Editing a nanobody against a bacterial PqqD family protein

The target is a bacterial PqqD family protein: MVEATDPEKVQLCSRLRHRTVGDEGVLVHLQNGRVLVVNEVANYCVQALDRQPMTVAELADLVAREFAVEAAQARVDVTAFLEQMRAEQAIESVADANDVRS

The starting nanobody, numbered sequentially along its chain like the target: QVQLQESGGGLVQPGGSLRLSCAASGSTVSGIWAGWYRQAPGKQREPVAISTPWGLTWYAEPVKGRFTISRDNAQNKVYLQMNSLKPEDTAVYYCWLLDEDREEWSWGQGTQVTVSS

Predicted starting complex, target first:
Amino acid sequence: MVEATDPEKVQLCSRLRHRTVGDEGVLVHLQNGRVLVVNEVANYCVQALDRQPMTVAELADLVAREFAVEAAQARVDVTAFLEQMRAEQAIESVADANDVRS
Amino acid sequence: QVQLQESGGGLVQPGGSLRLSCAASGSTVSGIWAGWYRQAPGKQREPVAISTPWGLTWYAEPVKGRFTISRDNAQNKVYLQMNSLKPEDTAVYYCWLLDEDREEWSWGQGTQVTVSS
Repeated sequence: MVEATDPEKVQLCSRLRHRTVGDEGVLVHLQNGRVLVVNEVANYCVQALDRQPMTVAELADLVAREFAVEAAQARVDVTAFLEQMRAEQAIESVADANDVRS
Repeated sequence: QVQLQESGGGLVQPGGSLRLSCAASGSTVSGIWAGWYRQAPGKQREPVAISTPWGLTWYAEPVKGRFTISRDNAQNKVYLQMNSLKPEDTAVYYCWLLDEDREEWSWGQGTQVTVSS
């Protein structure tokens, strides 16, 4: 079985604001006016991306270590998180952000 | 020191309404993060409504269209208007504020809401 490569780094969109409330994350997208609440694992990923752009593999490794879950499960969870965030326009590829400059 | 006191809970029939109030002292409610959580017996605490510094709000899916969070800056209060109440809304409701000076949240003692016929 061939897994898709994930060399792509993602980052938080520049107009995204976030805060930790209790164990959860609250995300505010200032451009589209959406507010999201994410669970503890997703909030951890948001905090990691706030520090630096990361790949799916890098995020999954952090999640597996922090929450003591199997690597395969962490990869599934992070992939789902990133799909949600991309659908909400809350993250972007570093390559796509650079392409905007033309 | 921020102190929060919830009020307005009580026993109400299904379909009824309540307005919860959260009186703040030691911090303004204007322009900060504020919200409501609830905890039903035997369940984990869950977020209900959030008001952000930018005037944007969030509501948990079970309460969308029925609950409204608001503020009264003059009285330094945060409200949760709860309409069309259901038995599933039975819980202790807690307000919270982010204390921007200390970068920490404050929580109230909670107010009981019971929806039962």

All structures and binding changes here are computational predictions, not experimental observations.

The first step, W33H/L56S, is predicted to be damaging. The nanobody's Trp33, in CDR1, lies against target Arg19, Val26 and Val28, but histidine keeps only Val28. In CDR2, Leu56 rests on target Gly33, which serine hardly reaches. The pose shifts, and the nanobody's Trp54 trades target Arg17 and Val28 for Gly33. Both replacements are smaller and more polar, so lost hydrophobic cover is a plausible cause, though their effects cannot be separated. The starting design remains the running best.

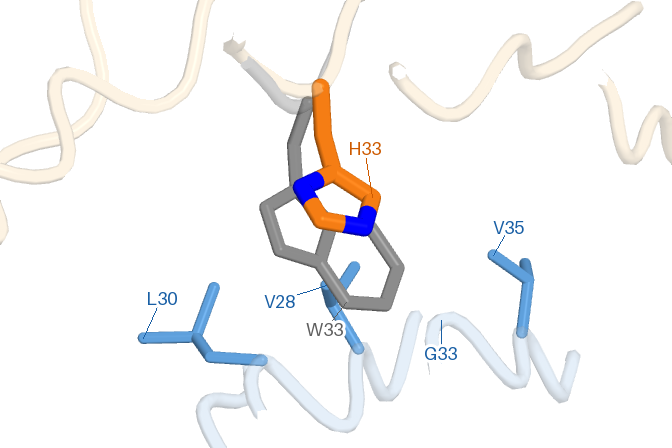
W33H near target Val28, Leu30, Gly33 and Val35, with the old binder laid onto the new pose; in the close-ups, old side chains are gray, new ones orange and target residues blue. Throughout, dashed lines are the polar contacts of just the one model drawn; the text follows the consensus of the predictions, so the two can differ.

With I50L/L56R, both in CDR2, predicted binding is far weaker. Ile50 normally meets target Val26, but the variant cannot be placed reliably, so its contacts are unknown. Leucine moves the branch point of the side chain, while arginine brings length and charge beside target Gly33. Either could be responsible, and neither is kept.

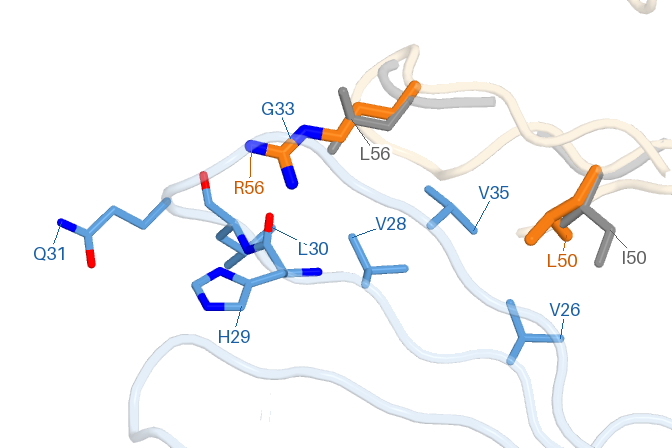
I50L/L56R laid onto the earlier pose, with target Val26, Val28, Leu30, Gly33 and Val35 among the residues drawn.

I50V on its own is predicted to destabilize the complex greatly, again leaving no dependable pose. Valine keeps isoleucine's branching near the backbone and lacks just one carbon. That so small a change matters suggests that the nanobody needs the full reach of Ile50 to fit against target Val26.

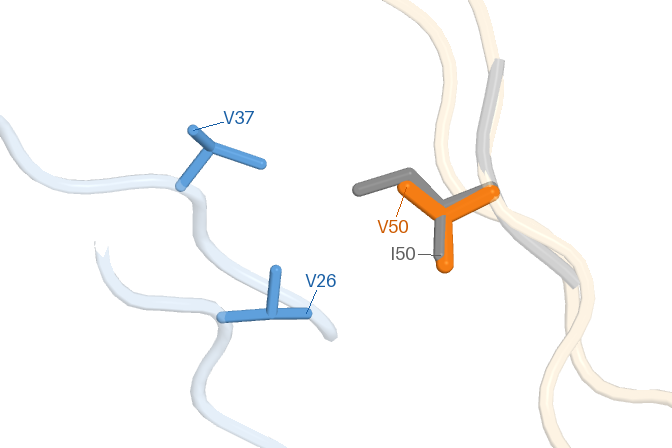
I50V laid onto the earlier pose, beside target Val26 and Val37.

Next comes E100V/W105Y in CDR3, which is predicted to be advantageous. Like the tryptophan it replaces, Tyr105 lies against target Thr20 and Val21, and it adds a hydrogen bond to the Thr20 backbone. Nanobody position 100 makes no lasting target contact as either glutamate or valine. The new bond or the smaller ring may help, but so might removing a charge from the loop. Both edits enter the running best.

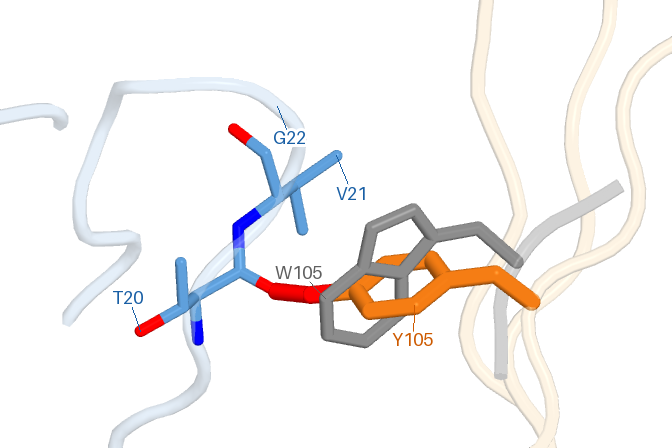
W105Y beside target Thr20, Val21 and Gly22.

For I50T/V100I, the prediction is much weaker binding, with no trustworthy pose. Threonine shortens the side chain facing target Val26 and offers that nonpolar neighbor a hydroxyl. Since Val100 has no stable contact to lose, position 50 is the likelier culprit, although this step does not isolate it.

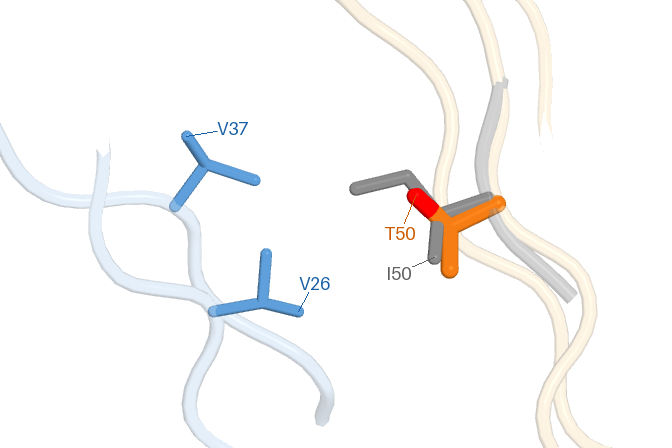
I50T laid onto the earlier pose, beside target Val26 and Val37.

L56P/V100L is predicted to be severely damaging, and the variant's placement is uncertain. Proline removes the leucine side chain that covers target Gly33, restricts the backbone and lacks an amide hydrogen, so it may distort CDR2. A contribution from the nanobody's Leu100 cannot be excluded. Both edits are dropped.

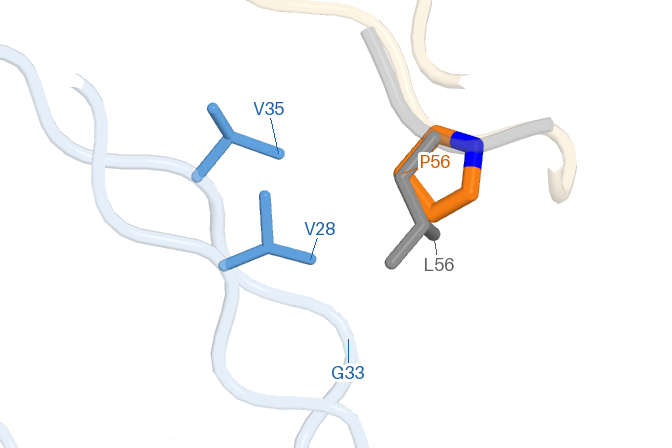
L56P laid onto the earlier pose, near target Val28, Gly33 and Val35.

Y105I is predicted to stabilize the complex. Isoleucine gives up the tyrosine's contact with target Thr20, hydrogen bond included, but stays against Val21. Elsewhere, the nanobody's Trp33 gains a contact with target His18. The hydrogen bond is evidently dispensable in the model. A compact hydrophobic side chain may suit Val21 better than a ring and let the neighboring surfaces settle together. Ile105 joins Val100 in the running best.

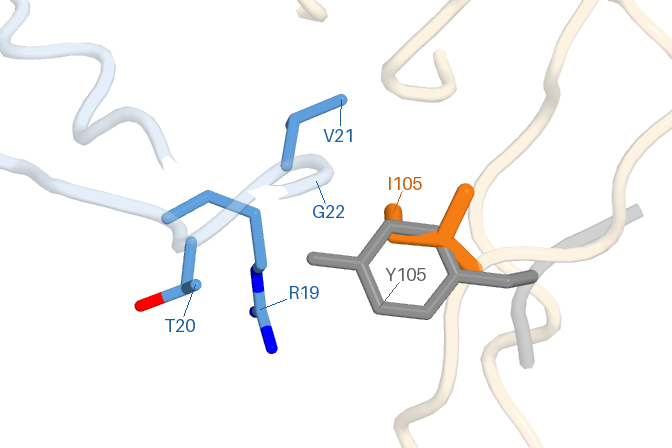
Y105I beside target Arg19, Thr20, Val21 and Gly22.

The CDR2 pair I50P/T52I makes predicted binding far weaker. In the running best, Ile50 meets target Val26 and Thr52 sits against Val28 and Val35; the variant has no reliable pose. Proline could disrupt the nanobody's strand, and isoleucine could crowd the space threonine fills. Given the sensitivity of position 50, little can be concluded about Ile52.

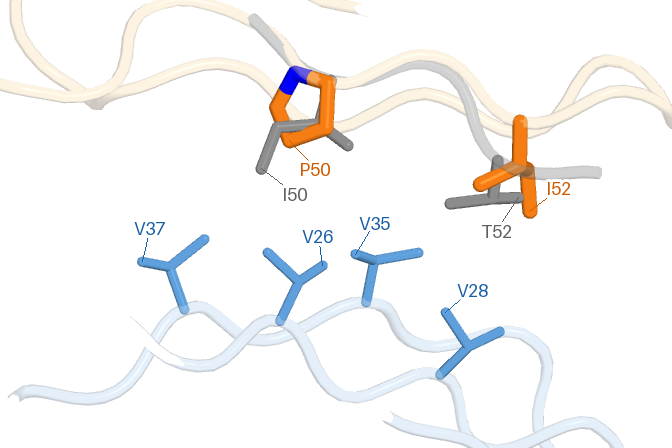
I50P/T52I laid onto the earlier pose, near target Val26, Val28, Val35 and Val37.

L98T, in CDR3, is predicted to be damaging and is not kept. Both leucine and threonine touch target Arg19, so the contacts alone do not explain the loss. Arginine has a hydrocarbon stem beneath its charged tip, and the larger, nonpolar leucine may cover that stem better.

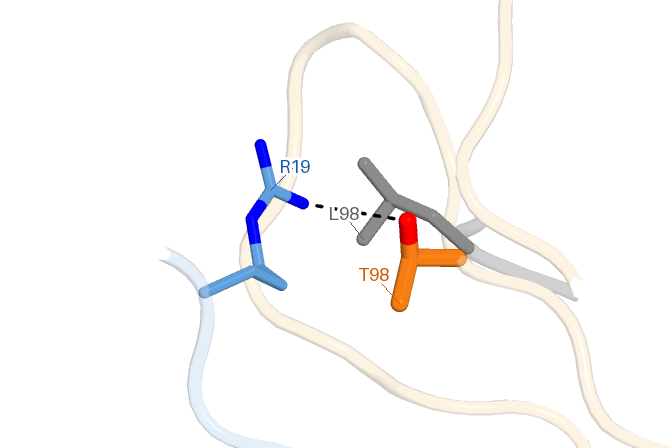
L98T beside target Arg19.

W33F/W54E is predicted to destabilize the complex severely. The nanobody's Trp33 now spans target His18, Arg19, Val26 and Val28, while Trp54 covers Arg17, Val28 and Leu30. With a smaller ring at the first site and a charge at the second, no convincing pose emerges. Much hydrophobic surface is removed at once, and this step cannot apportion the loss.

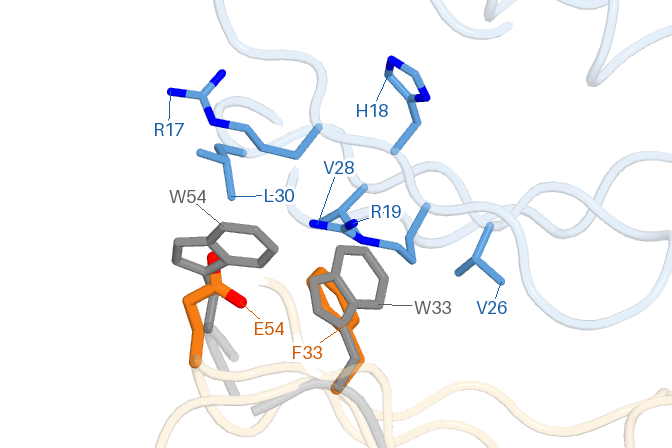
W33F/W54E laid onto the earlier pose, with target Arg17, His18, Arg19, Val26, Val28 and Leu30.

With L56V, predicted binding is weaker. Valine keeps the contact with target Gly33 and even adds one with Val35, so having more neighbors does not guarantee improvement. The contacts leave the result unexplained, though leucine's length and shape may fit better over a glycine, which has no side chain to meet it. Leu56 stays.

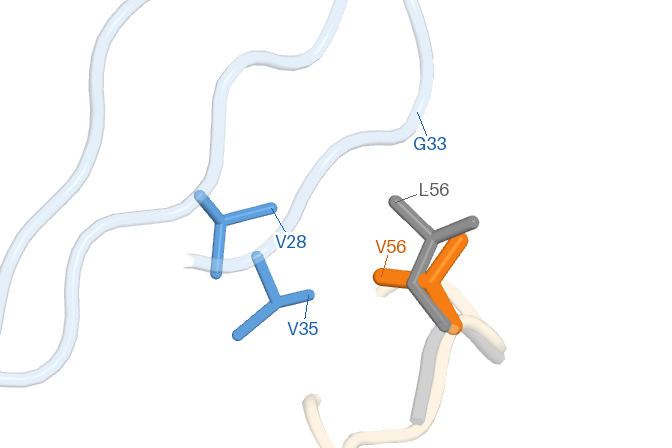
L56V near target Val28, Gly33 and Val35.

T57F, in CDR2, is predicted to be tolerated, with binding about unchanged. Threonine and phenylalanine both only graze target Val35. The side chain probably points away from the interface, where a larger hydrophobic group has little to cover. The running best keeps Thr57.

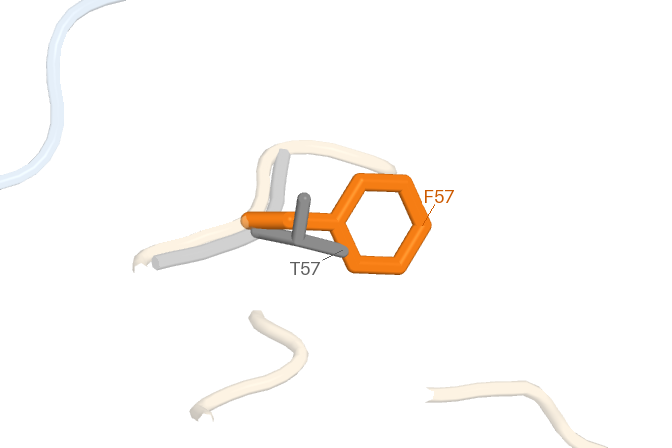
T57F, with no target residue close enough to be drawn.

W54E, now by itself, is predicted to be highly damaging, and the variant cannot be positioned with confidence. Glutamate might seem a good partner for target Arg17, but the tryptophan also shields Val28 and Leu30, which are poor neighbors for a charge. This edit is enough to account for the earlier W33F/W54E result, leaving the effect of W33F unknown.

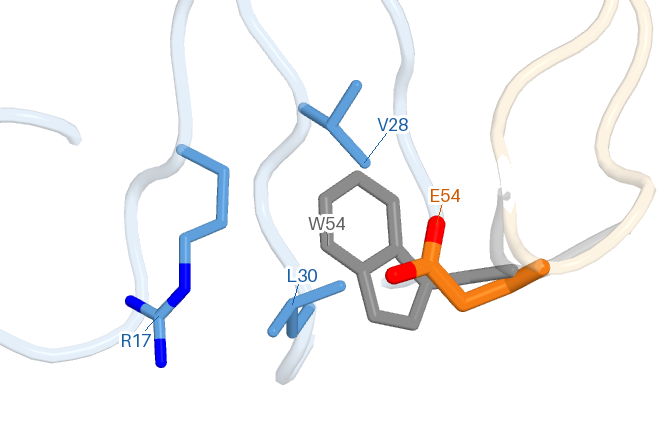
W54E laid onto the earlier pose, near target Arg17, Val28 and Leu30.

W96I, in CDR3, gives far weaker predicted binding. Tryptophan lies against target Val21, whereas isoleucine scarcely reaches it. Two framework interactions also disappear: the hydrogen bond from the nanobody's Tyr37 to target Glu24, and the contact of its Trp107 with Val21. The large ring thus appears to support the surrounding interface as well as making its own contact.

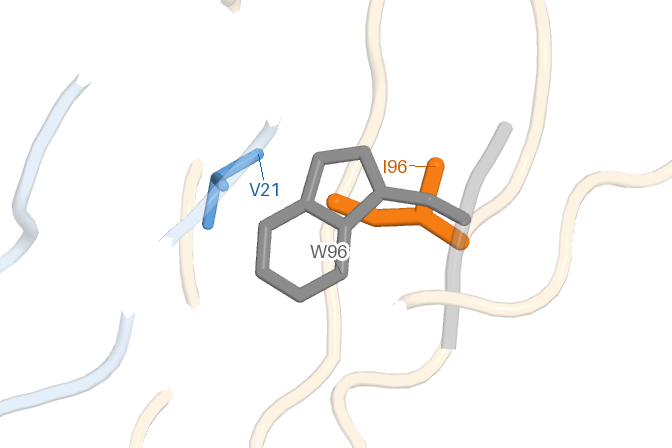
W96I beside target Val21.

I50F/L98I is predicted to destabilize the complex greatly and yields no credible pose. Phenylalanine may be too bulky for the space beside target Val26, and isoleucine reshapes the surface offered to Arg19. Neither is tested alone, but the result agrees with a need for a close fit at nanobody position 50.

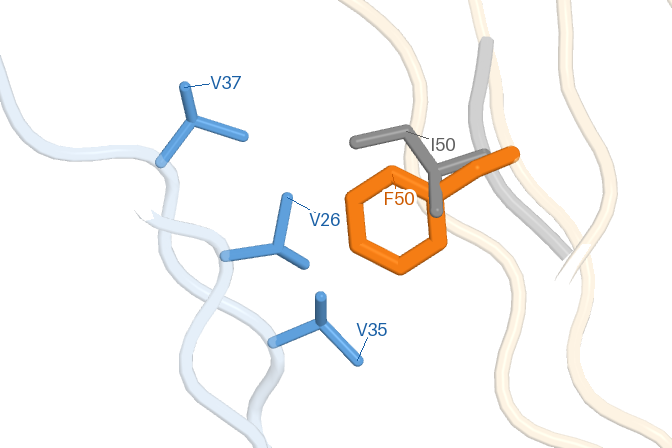
I50F laid onto the earlier pose, near target Val26, Val35 and Val37.

For T52F/W96K, predicted binding is much weaker, and the pose is unresolved. A bulky ring replaces the small threonine next to target Val28 and Val35, while a flexible, charged lysine replaces the tryptophan on Val21. Losing Trp96 could suffice, judging from W96I, so crowding at position 52 remains only a possibility.

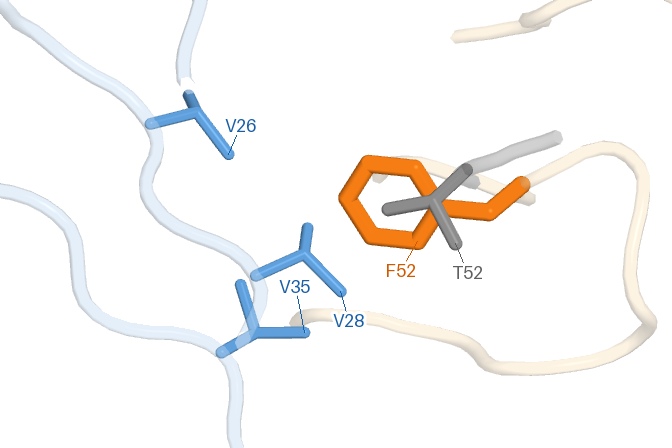
T52F laid onto the earlier pose, near target Val26, Val28 and Val35.

W54I is predicted to be very damaging. Isoleucine retains target Val28 and Leu30 but loses Arg17. The nanobody's Trp33 also parts from target His18, and its Ile105 from Val21. Together with W54E, this suggests that hydrophobicity alone is insufficient here: the broad indole ring can cover the nonpolar residues while also lying against the arginine.

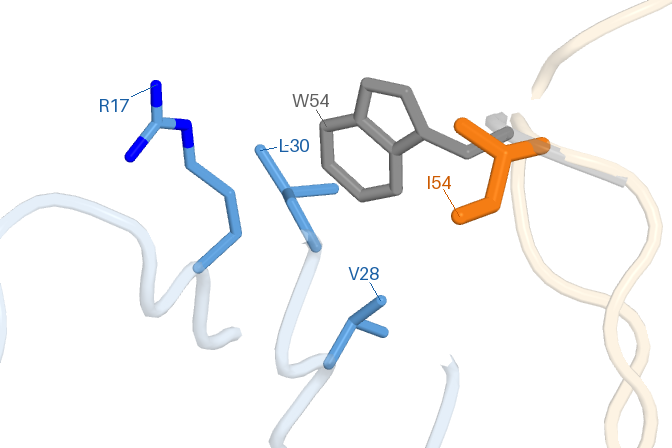
W54I near target Arg17, Val28 and Leu30.

The best design overall carries E100V and W105I, the latter reached by way of tyrosine. Its predicted binding is far stronger than that of the starting nanobody, and its interface is modelled with moderate confidence.

Its sequence is: QVQLQESGGGLVQPGGSLRLSCAASGSTVSGIWAGWYRQAPGKQREPVAISTPWGLTWYAEPVKGRFTISRDNAQNKVYLQMNSLKPEDTAVYYCWLLDVDREEISWGQGTQVTVSS

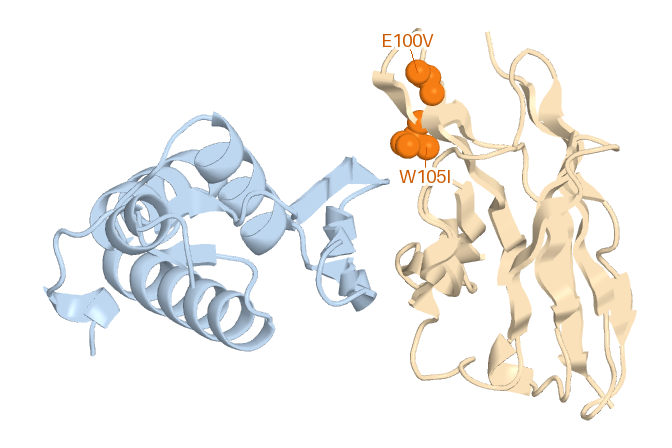
The whole final complex, with the target in pale blue, the nanobody in pale orange and side chains that differ from the start as orange spheres.

The predictions favor a binder that covers the target's valine-rich strands with closely fitted, mostly hydrophobic side chains. They favor tryptophan at nanobody position 54, across target Arg17, Val28 and Leu30, and at position 96, against Val21. Trp33, spanning target His18, Arg19, Val26 and Val28, also looks worth keeping, though it is only ever changed alongside another residue. Around target Val21, the nanobody's Tyr37 and Trp107 complete the contact, with Tyr37 hydrogen bonding to the Val21 backbone and to Glu24. The nanobody's Trp58, never edited, covers target Val35 and Val37.

Among the smaller side chains, the models prefer isoleucine at position 50 against target Val26, leucine at 56 over Gly33, leucine at 98 along Arg19, and isoleucine rather than an aromatic ring at 105 beside Val21. Thr52 is retained next to target Val28 and Val35, although larger replacements are tried only in pairs. Position 57 accepts a ring without gain, and the separate value of Val100 is unknown. The predictions argue against shrinking the central tryptophans, putting charged or polar groups on the hydrophobic contacts, and replacing Ile50 even conservatively, and they give no support to proline in CDR2.